The target is a cupin domain-containing protein from Mycobacteriaceae.

Target sequence: MTETVSTPNAGRSWLAQLLSGQPHQVIANAGQPYLLRHFLIKPNRFCNIYFHRFIGSDDPTPHDHPWSFISICLRGSYLELDNIGRARRRTAGSVVFRPATWRHSVQLERTTDERGAAEKPCSTVIITGPHRRTWGFWCAGERFVPWQQFGPGGCGEPTAPPATTIPTRLNGA

Starting minibinder: MDKKEKKEFFKQLENGFAIMYLFFYKNFPDELDDAEIERIFERIMRAALKNFPGFSDEEVEKILKKVLKKLQ

Folding the sequences together gives this model.
Amino acid sequence: MTETVSTPNAGRSWLAQLLSGQPHQVIANAGQPYLLRHFLIKPNRFCNIYFHRFIGSDDPTPHDHPWSFISICLRGSYLELDNIGRARRRTAGSVVFRPATWRHSVQLERTTDERGAAEKPCSTVIITGPHRRTWGFWCAGERFVPWQQFGPGGCGEPTAPPATTIPTRLNGA
Amino acid sequence: MDKKEKKEFFKQLENGFAIMYLFFYKNFPDELDDAEIERIFERIMRAALKNFPGFSDEEVEKILKKVLKKLQ
Repeated sequence: MTETVSTPNAGRSWLAQLLSGQPHQVIANAGQPYLLRHFLIKPNRFCNIYFHRFIGSDDPTPHDHPWSFISICLRGSYLELDNIGRARRRTAGSVVFRPATWRHSVQLERTTDERGAAEKPCSTVIITGPHRRTWGFWCAGERFVPWQQFGPGGCGEPTAPPATTIPTRLNGA
Repeated sequence: MDKKEKKEFFKQLENGFAIMYLFFYKNFPDELDDAEIERIFERIMRAALKNFPGFSDEEVEKILKKVLKKLQ
């Protein structure tokens, strides 16, 4: 259906949840969980550190971010697809810096075994800078859909034009 | 970043690394071995300190020694 974010054990403190080993957020697409997110520091607006366990792929529609970030691949590998579909393979040990306006999609690589084809899990650490902007998905024709509105049709036709405050050249650089 | 943001960024990053190290050690010991965890955490800290606030290599080394000492 849509991307949803759930907060397991929401009544628990940040630290208690972290030490339990359970994620602080579970991100799902059409009801299927694909990203487990652990907050490695208490959430704040200056710097966050997330431990990400990808158990499925992002929606293929490229998205941008509310902050600049560093992504470090700890285990496994993934393909980072950019706004035009060009893939960059990231493996354990890879370190990349991306500006907030970078549009991408994370796709897990597939393996075939006796049980059939399956996506291989991957884990990363994300280090963010300060929160600067809203973010969302970039559909065909440079149409921006805020993440809150990226609904059941994915890039289905929004009722308003893409009059967002987050173009690729937000700061005029 | 302005000076206030750099100070807060560093404070959060330093606190996060100590807890992140304990998290991996406690919850995912099979995810990485001990030497690999230490190398990755040093790489994370170097990348963050050099890319966001722009600390020099000497400043980064001093900070890393301080953080790693706290983990022992």

All structures and binding effects here are computed predictions that only experiments could confirm.

## Variant 1

Problem: Predict the direction in which changing the binder's Phe28 to Leu, Ala48 to Ser and Phe52 to Asp shifts affinity.

Solution: Downward; affinity likely drops. Phe52 lies across target Ser68, Phe69, Ile70, Phe97, Thr128 and Gly129. Asp instead hydrogen-bonds to Ser68 and pairs with Arg132, and the binder shifts position. Leu28 trades target Phe51 for Leu74, while Ser48 still meets Ile127. Lost aromatic cover is a plausible cause, though no substitution is isolated. The starting design remains the template, the best so far.

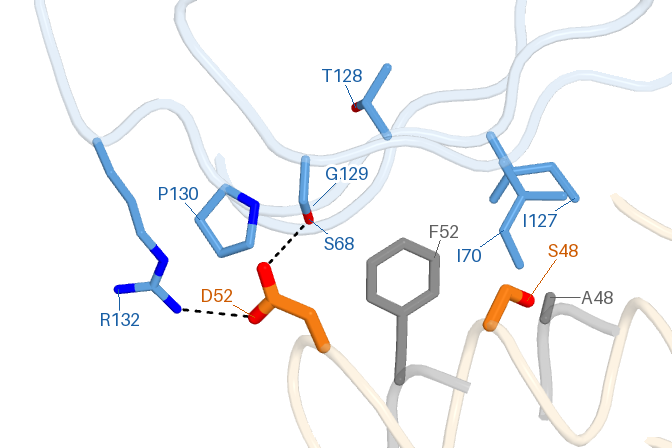
Phe52 to Asp and Ala48 to Ser near target Ser68, Ile127 and Arg132, with old side chains gray, new ones orange and target residues blue. These views use one predicted model apiece and draw its polar contacts as dashes; the text counts only contacts that most of the models share.

## Variant 2

Problem: Identify the impact of Leu32 to Phe on binding strength.

Solution: Predicted binding strength increases. Leu32, in the loop after the binder's first helix, has no lasting target contact. Phe reaches target Leu74 and Arg75, probably because its larger ring can cover both the leucine and the arginine's hydrocarbon stem. This becomes the template.

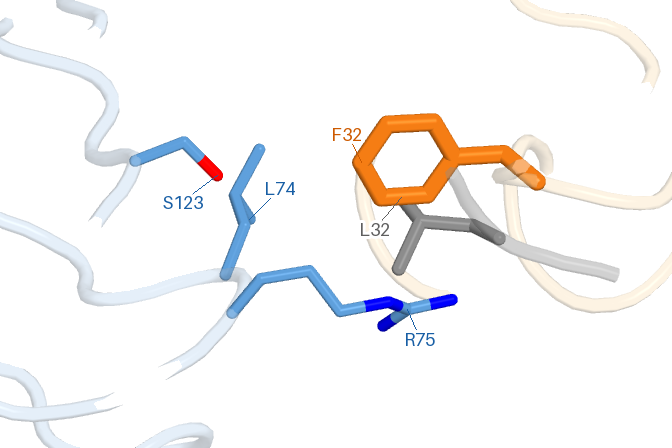
Leu32 to Phe beside target Leu74, Arg75 and Ser123.

## Variant 3

Problem: Does changing Glu5 to Trp, Glu8 to Val and Phe23 to Leu strengthen or weaken the complex?

Solution: It is predicted to weaken it greatly, leaving no reliable binding position. In the template's first helix, both glutamates touch target Phe46, Glu5 forms a salt bridge with Arg132, and Phe23 nestles among target Leu18, His38, Leu40 and Phe51. Losing either the charge pair or the ring could be responsible, and Val8 may contribute.

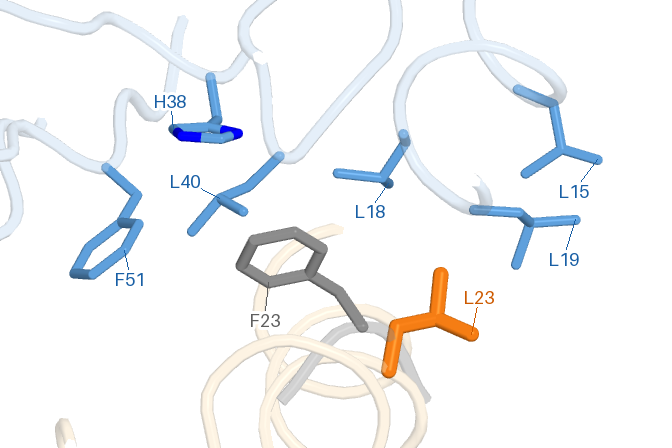
Phe23 to Leu among target Leu18, His38, Leu40 and Phe51.

## Variant 4

Problem: Is the interaction likely to be reinforced by Glu8 to Gln, Lys11 to Met, Ile19 to Val and Phe28 to Gln?

Solution: Yes, likely reinforced by a wide margin. Gln8 stays against target Phe46, position 11 remains out of contact, and Val19 touches target Leu15 as well as Trp14. Position 28 lets go of target Phe51 and Arg53, but its loop neighbors step in: Pro29 meets Phe51, and Asp30 gains a salt bridge with Arg53 and a backbone hydrogen bond with Arg75.

The binder's Lys26 and Glu31 lose hydrogen bonds, and Ile44 leaves target Ile72. A better-seated loop may outweigh these losses, although no single substitution can be credited. All four enter the template.

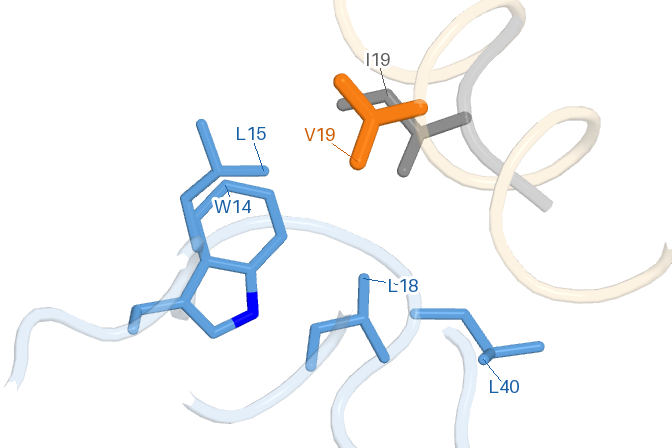
Ile19 to Val near target Trp14, Leu15, Leu18 and Leu40.

## Variant 5

Problem: Predict which way Gln8 to Phe moves affinity.

Solution: Downward; affinity likely drops sharply, and the complex can no longer be modelled with confidence. Gln8 rests against target Phe46, so a second ring might seem a natural partner. The result suggests that this spot suits a flexible, polar side chain better than a bulky aromatic one.

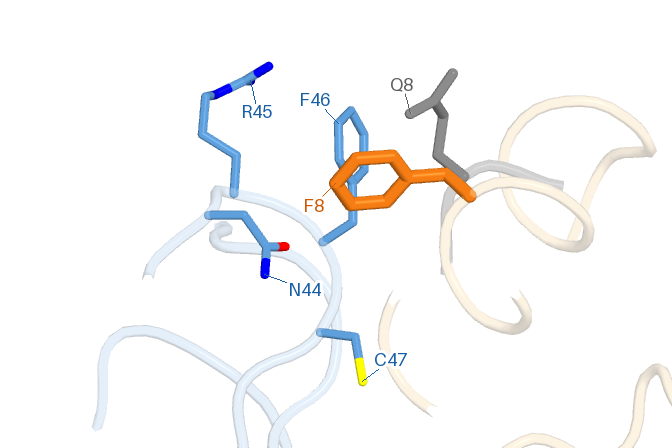
Gln8 to Phe, overlaid on the template's pose, near target Asn44, Phe46 and Cys47.

## Variant 6

Problem: What is the impact of Tyr25 to Arg on binding strength?

Solution: Predicted binding strength decreases. Neither side chain holds a target contact at this first-helix position. Elsewhere, Val19 leaves target Leu15 and Asn27 loses its hydrogen bond to the backbone of target Gly21. The effect seems indirect, perhaps because the tyrosine supports the binder's own fold.

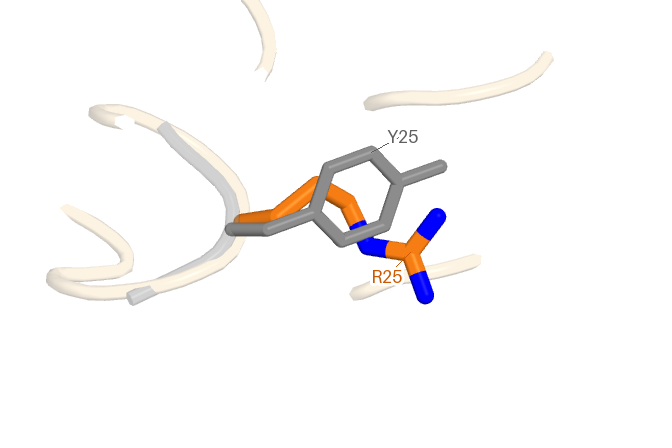
Tyr25 to Arg, with no target residue close enough to show.

## Variant 7

Problem: Do Gln8 to Glu, Arg43 to Ile, Ala48 to Gly and Asn51 to Leu together strengthen or weaken the complex?

Solution: They weaken it considerably in the prediction. Glu8 and Leu51 keep their respective target partners, Phe46 and Ile70. In the second helix, Ile43 retains target Ile72 but loses Val95, and Gly48 only grazes Ile127, where alanine sat snugly. Glycine removes a methyl group and tends to destabilize helices, making it a suspect, though an unproven one.

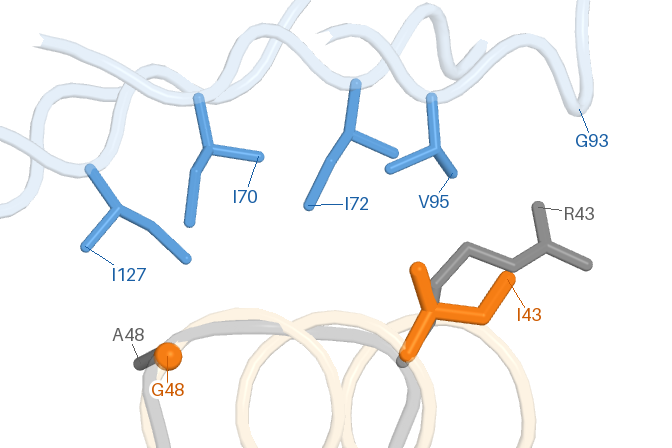
Arg43 to Ile and Ala48 to Gly near target Ile70, Ile72, Val95 and Ile127.

## Variant 8

Problem: Is Leu64 to Ile likely to reinforce the interaction?

Solution: No, it is likely undermined. Position 64, in the binder's third helix, makes no regular contact with the target in either form, so contacts do not explain the result. The branching of isoleucine near the backbone may suit this helix less well.

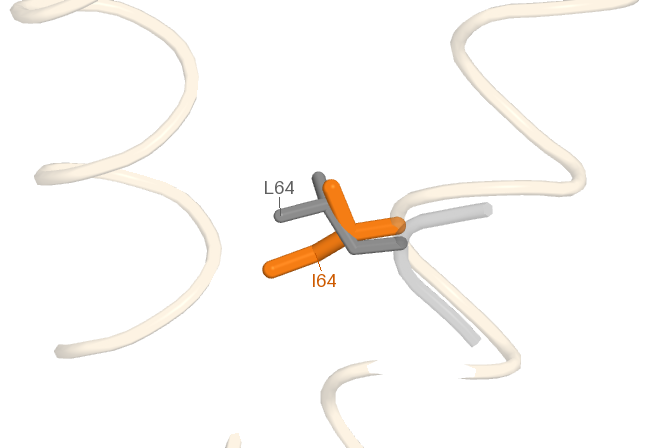
Leu64 to Ile, with no target residue in close range.

## Variant 9

Problem: Predict the shift in affinity from Met1 to Asp, Phe9 to Tyr, Leu22 to Tyr and Lys26 to Trp.

Solution: Downward; affinity likely falls steeply, and no dependable docking emerges. In the template, Met1 touches target Pro130, Phe9 lies against Cys47, and Leu22 and Lys26 both meet target Leu19. Added polarity at the former sites or added bulk at the latter could spoil the fit, but the effects cannot be separated.

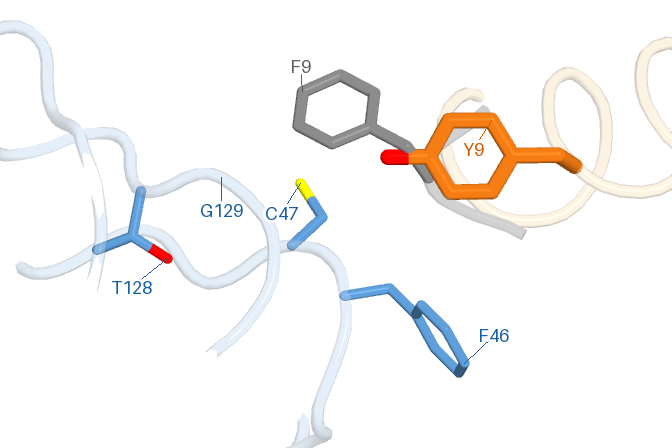
Phe9 to Tyr, overlaid on the template's pose, near target Phe46, Cys47, Thr128 and Gly129.

## Variant 10

Problem: Identify how Asp34 to Glu affects binding strength.

Solution: Predicted binding strength decreases. Neither residue, early in the second helix, engages the target. Contacts along the first helix rearrange: Phe17 gains target Ile49 and Ile127, while Val19, Met20 and Leu22 lose Leu15, Ile49 and Leu19 respectively. Why such a small substitution does this is unclear.

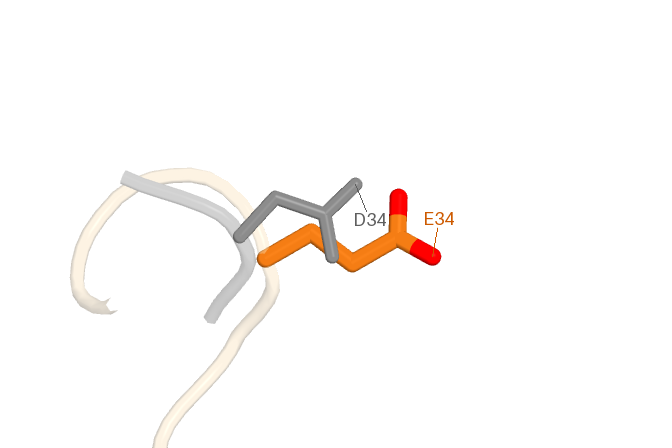
Asp34 to Glu, with no target residue nearby to draw.

## Variant 11

Problem: Does combining Asp2 to Thr, Tyr25 to Arg and Met45 to Leu strengthen or weaken the complex?

Solution: It is expected to weaken it greatly. None of these positions has a persistent target contact before or after, though Asn27 again loses its bond to target Gly21. Arg25 is unfavorable alone, and the larger drop suggests a further cost from the other substitutions that contacts do not explain.

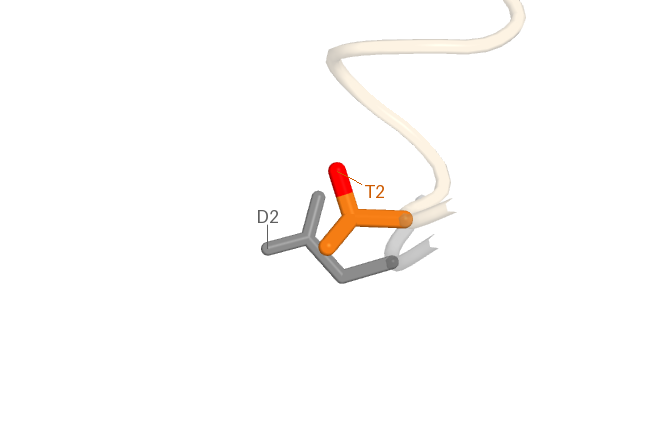
Asp2 to Thr, with no target residue near enough to appear.

## Variant 12

Problem: Is the interaction likely to be reinforced by Leu13 to Tyr, Gly16 to Glu and Ala48 to Leu?

Solution: No, likely badly undermined. Tyr13 gives up target Cys47 and only brushes Lys42 and Asn44. Glu16 brings a charge against hydrophobic target Trp14 and Ile41, and Leu48 reaches Ile49 as well as Ile127. Meanwhile the binder's N-terminal end loses target Pro130 and the Arg132 salt bridge. These larger side chains may together wedge that end away.

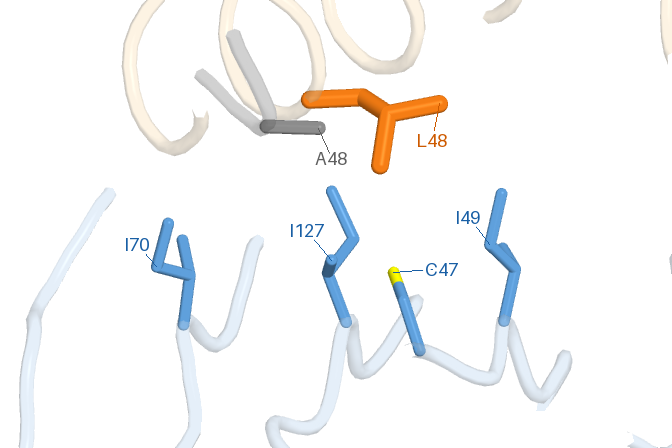
Ala48 to Leu near target Cys47, Ile49, Ile70 and Ile127.

## Variant 13

Problem: Predict the direction in which Asp33 to Ser shifts affinity.

Solution: Downward; affinity likely drops. This loop position, just before the second helix, stays out of steady contact either way. The only interface change is that Glu5 gains target Phe46, which does not account for the decline.

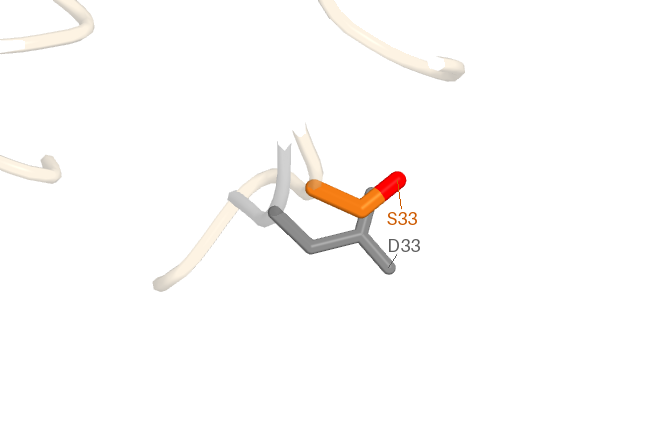
Asp33 to Ser, with no target residue close enough to draw.

## Variant 14

Problem: Identify the impact of Phe52 to Asn on binding strength.

Solution: Predicted binding strength decreases greatly, and the binder's placement becomes uncertain. Phe52 spans the target patch around Ile70, Phe97 and Ile127, a largely nonpolar surface that a small amide probably cannot cover. This lone substitution agrees with the loss in variant 1, which carries Asp here.

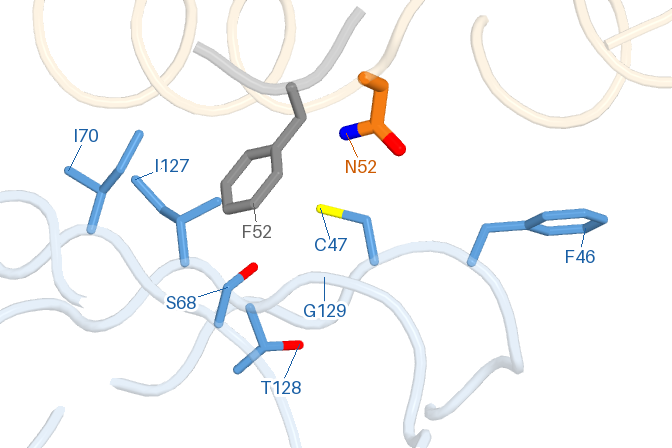
Phe52 to Asn near target Ser68, Ile70, Ile127 and Gly129.

## Variant 15

Problem: Do Ala18 to Glu, Arg43 to Thr and Gln72 to Asn strengthen or weaken the complex?

Solution: They are predicted to strengthen it. The binder's positions 18 and 72 have no sustained target contacts. Thr43 keeps target Ile72 but loses Val95, just as Ile43 does in variant 7, and Asn27 loses its bond to target Gly21. The contacts do not explain the gain, but they suggest that these lost interactions are dispensable. All three substitutions are kept.

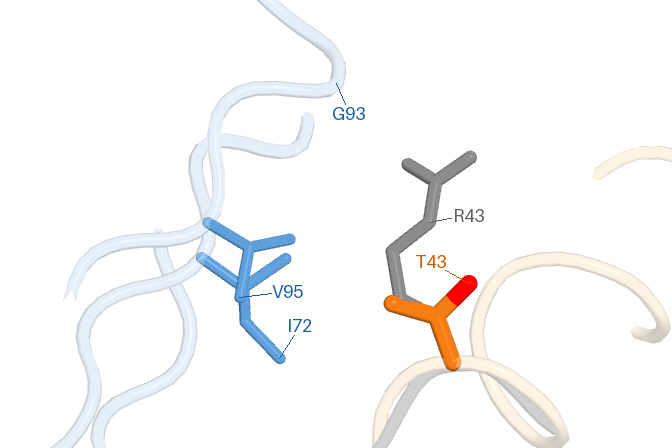
Arg43 to Thr near target Ile72, Gly93 and Val95.

## What the target favors

Variant 15, which also carries the substitutions of variants 2 and 4, is the best design, with a confidently modelled interface and far stronger predicted binding than the start.

Final sequence: MDKKEKKQFFMQLENGFEVMYLFFYKNQPDEFDDAEIERIFETIMRAALKNFPGFSDEEVEKILKKVLKKLN

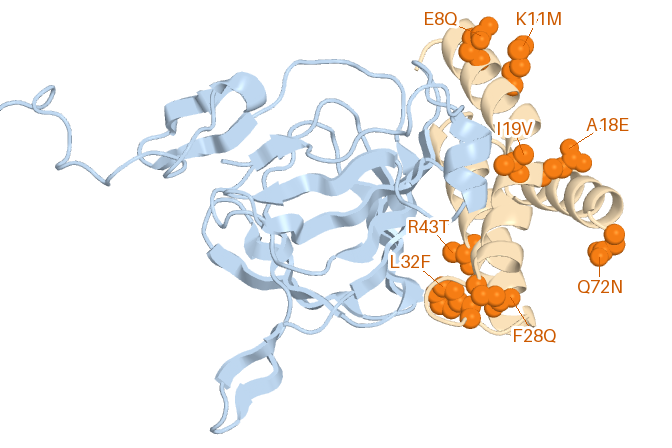
The final complex, with the target pale blue, the binder pale orange and side chains that differ from the start as orange spheres.

The predictions favor broad hydrophobic cover of the target's strands. The best evidence supports aromatic rings at binder position 52, over target Ile70, Phe97 and Ile127, and position 32, against Leu74 and Arg75. Nonpolar Met20, Phe23, Phe24, Ile40 and Ile44 cover the surface between, including target Leu40, Ile49 and Phe51, while Val19 and Leu22 meet the target's helix. Small Ala48 appears to suit target Ile127, although its replacements appear only in combinations.

Around this core, the favored design places acidic Glu5, Asp30 and Glu36 opposite target Arg132, Arg53 and Arg75 respectively, and Gln8 beside Phe46. The predictions argue against small polar residues at 52, phenylalanine at 8 and, less certainly, added bulk along the first helix's contact face. They also favor retaining Tyr25, Asp33, Asp34 and Leu64, where even substitutions without direct target contact lower predicted affinity.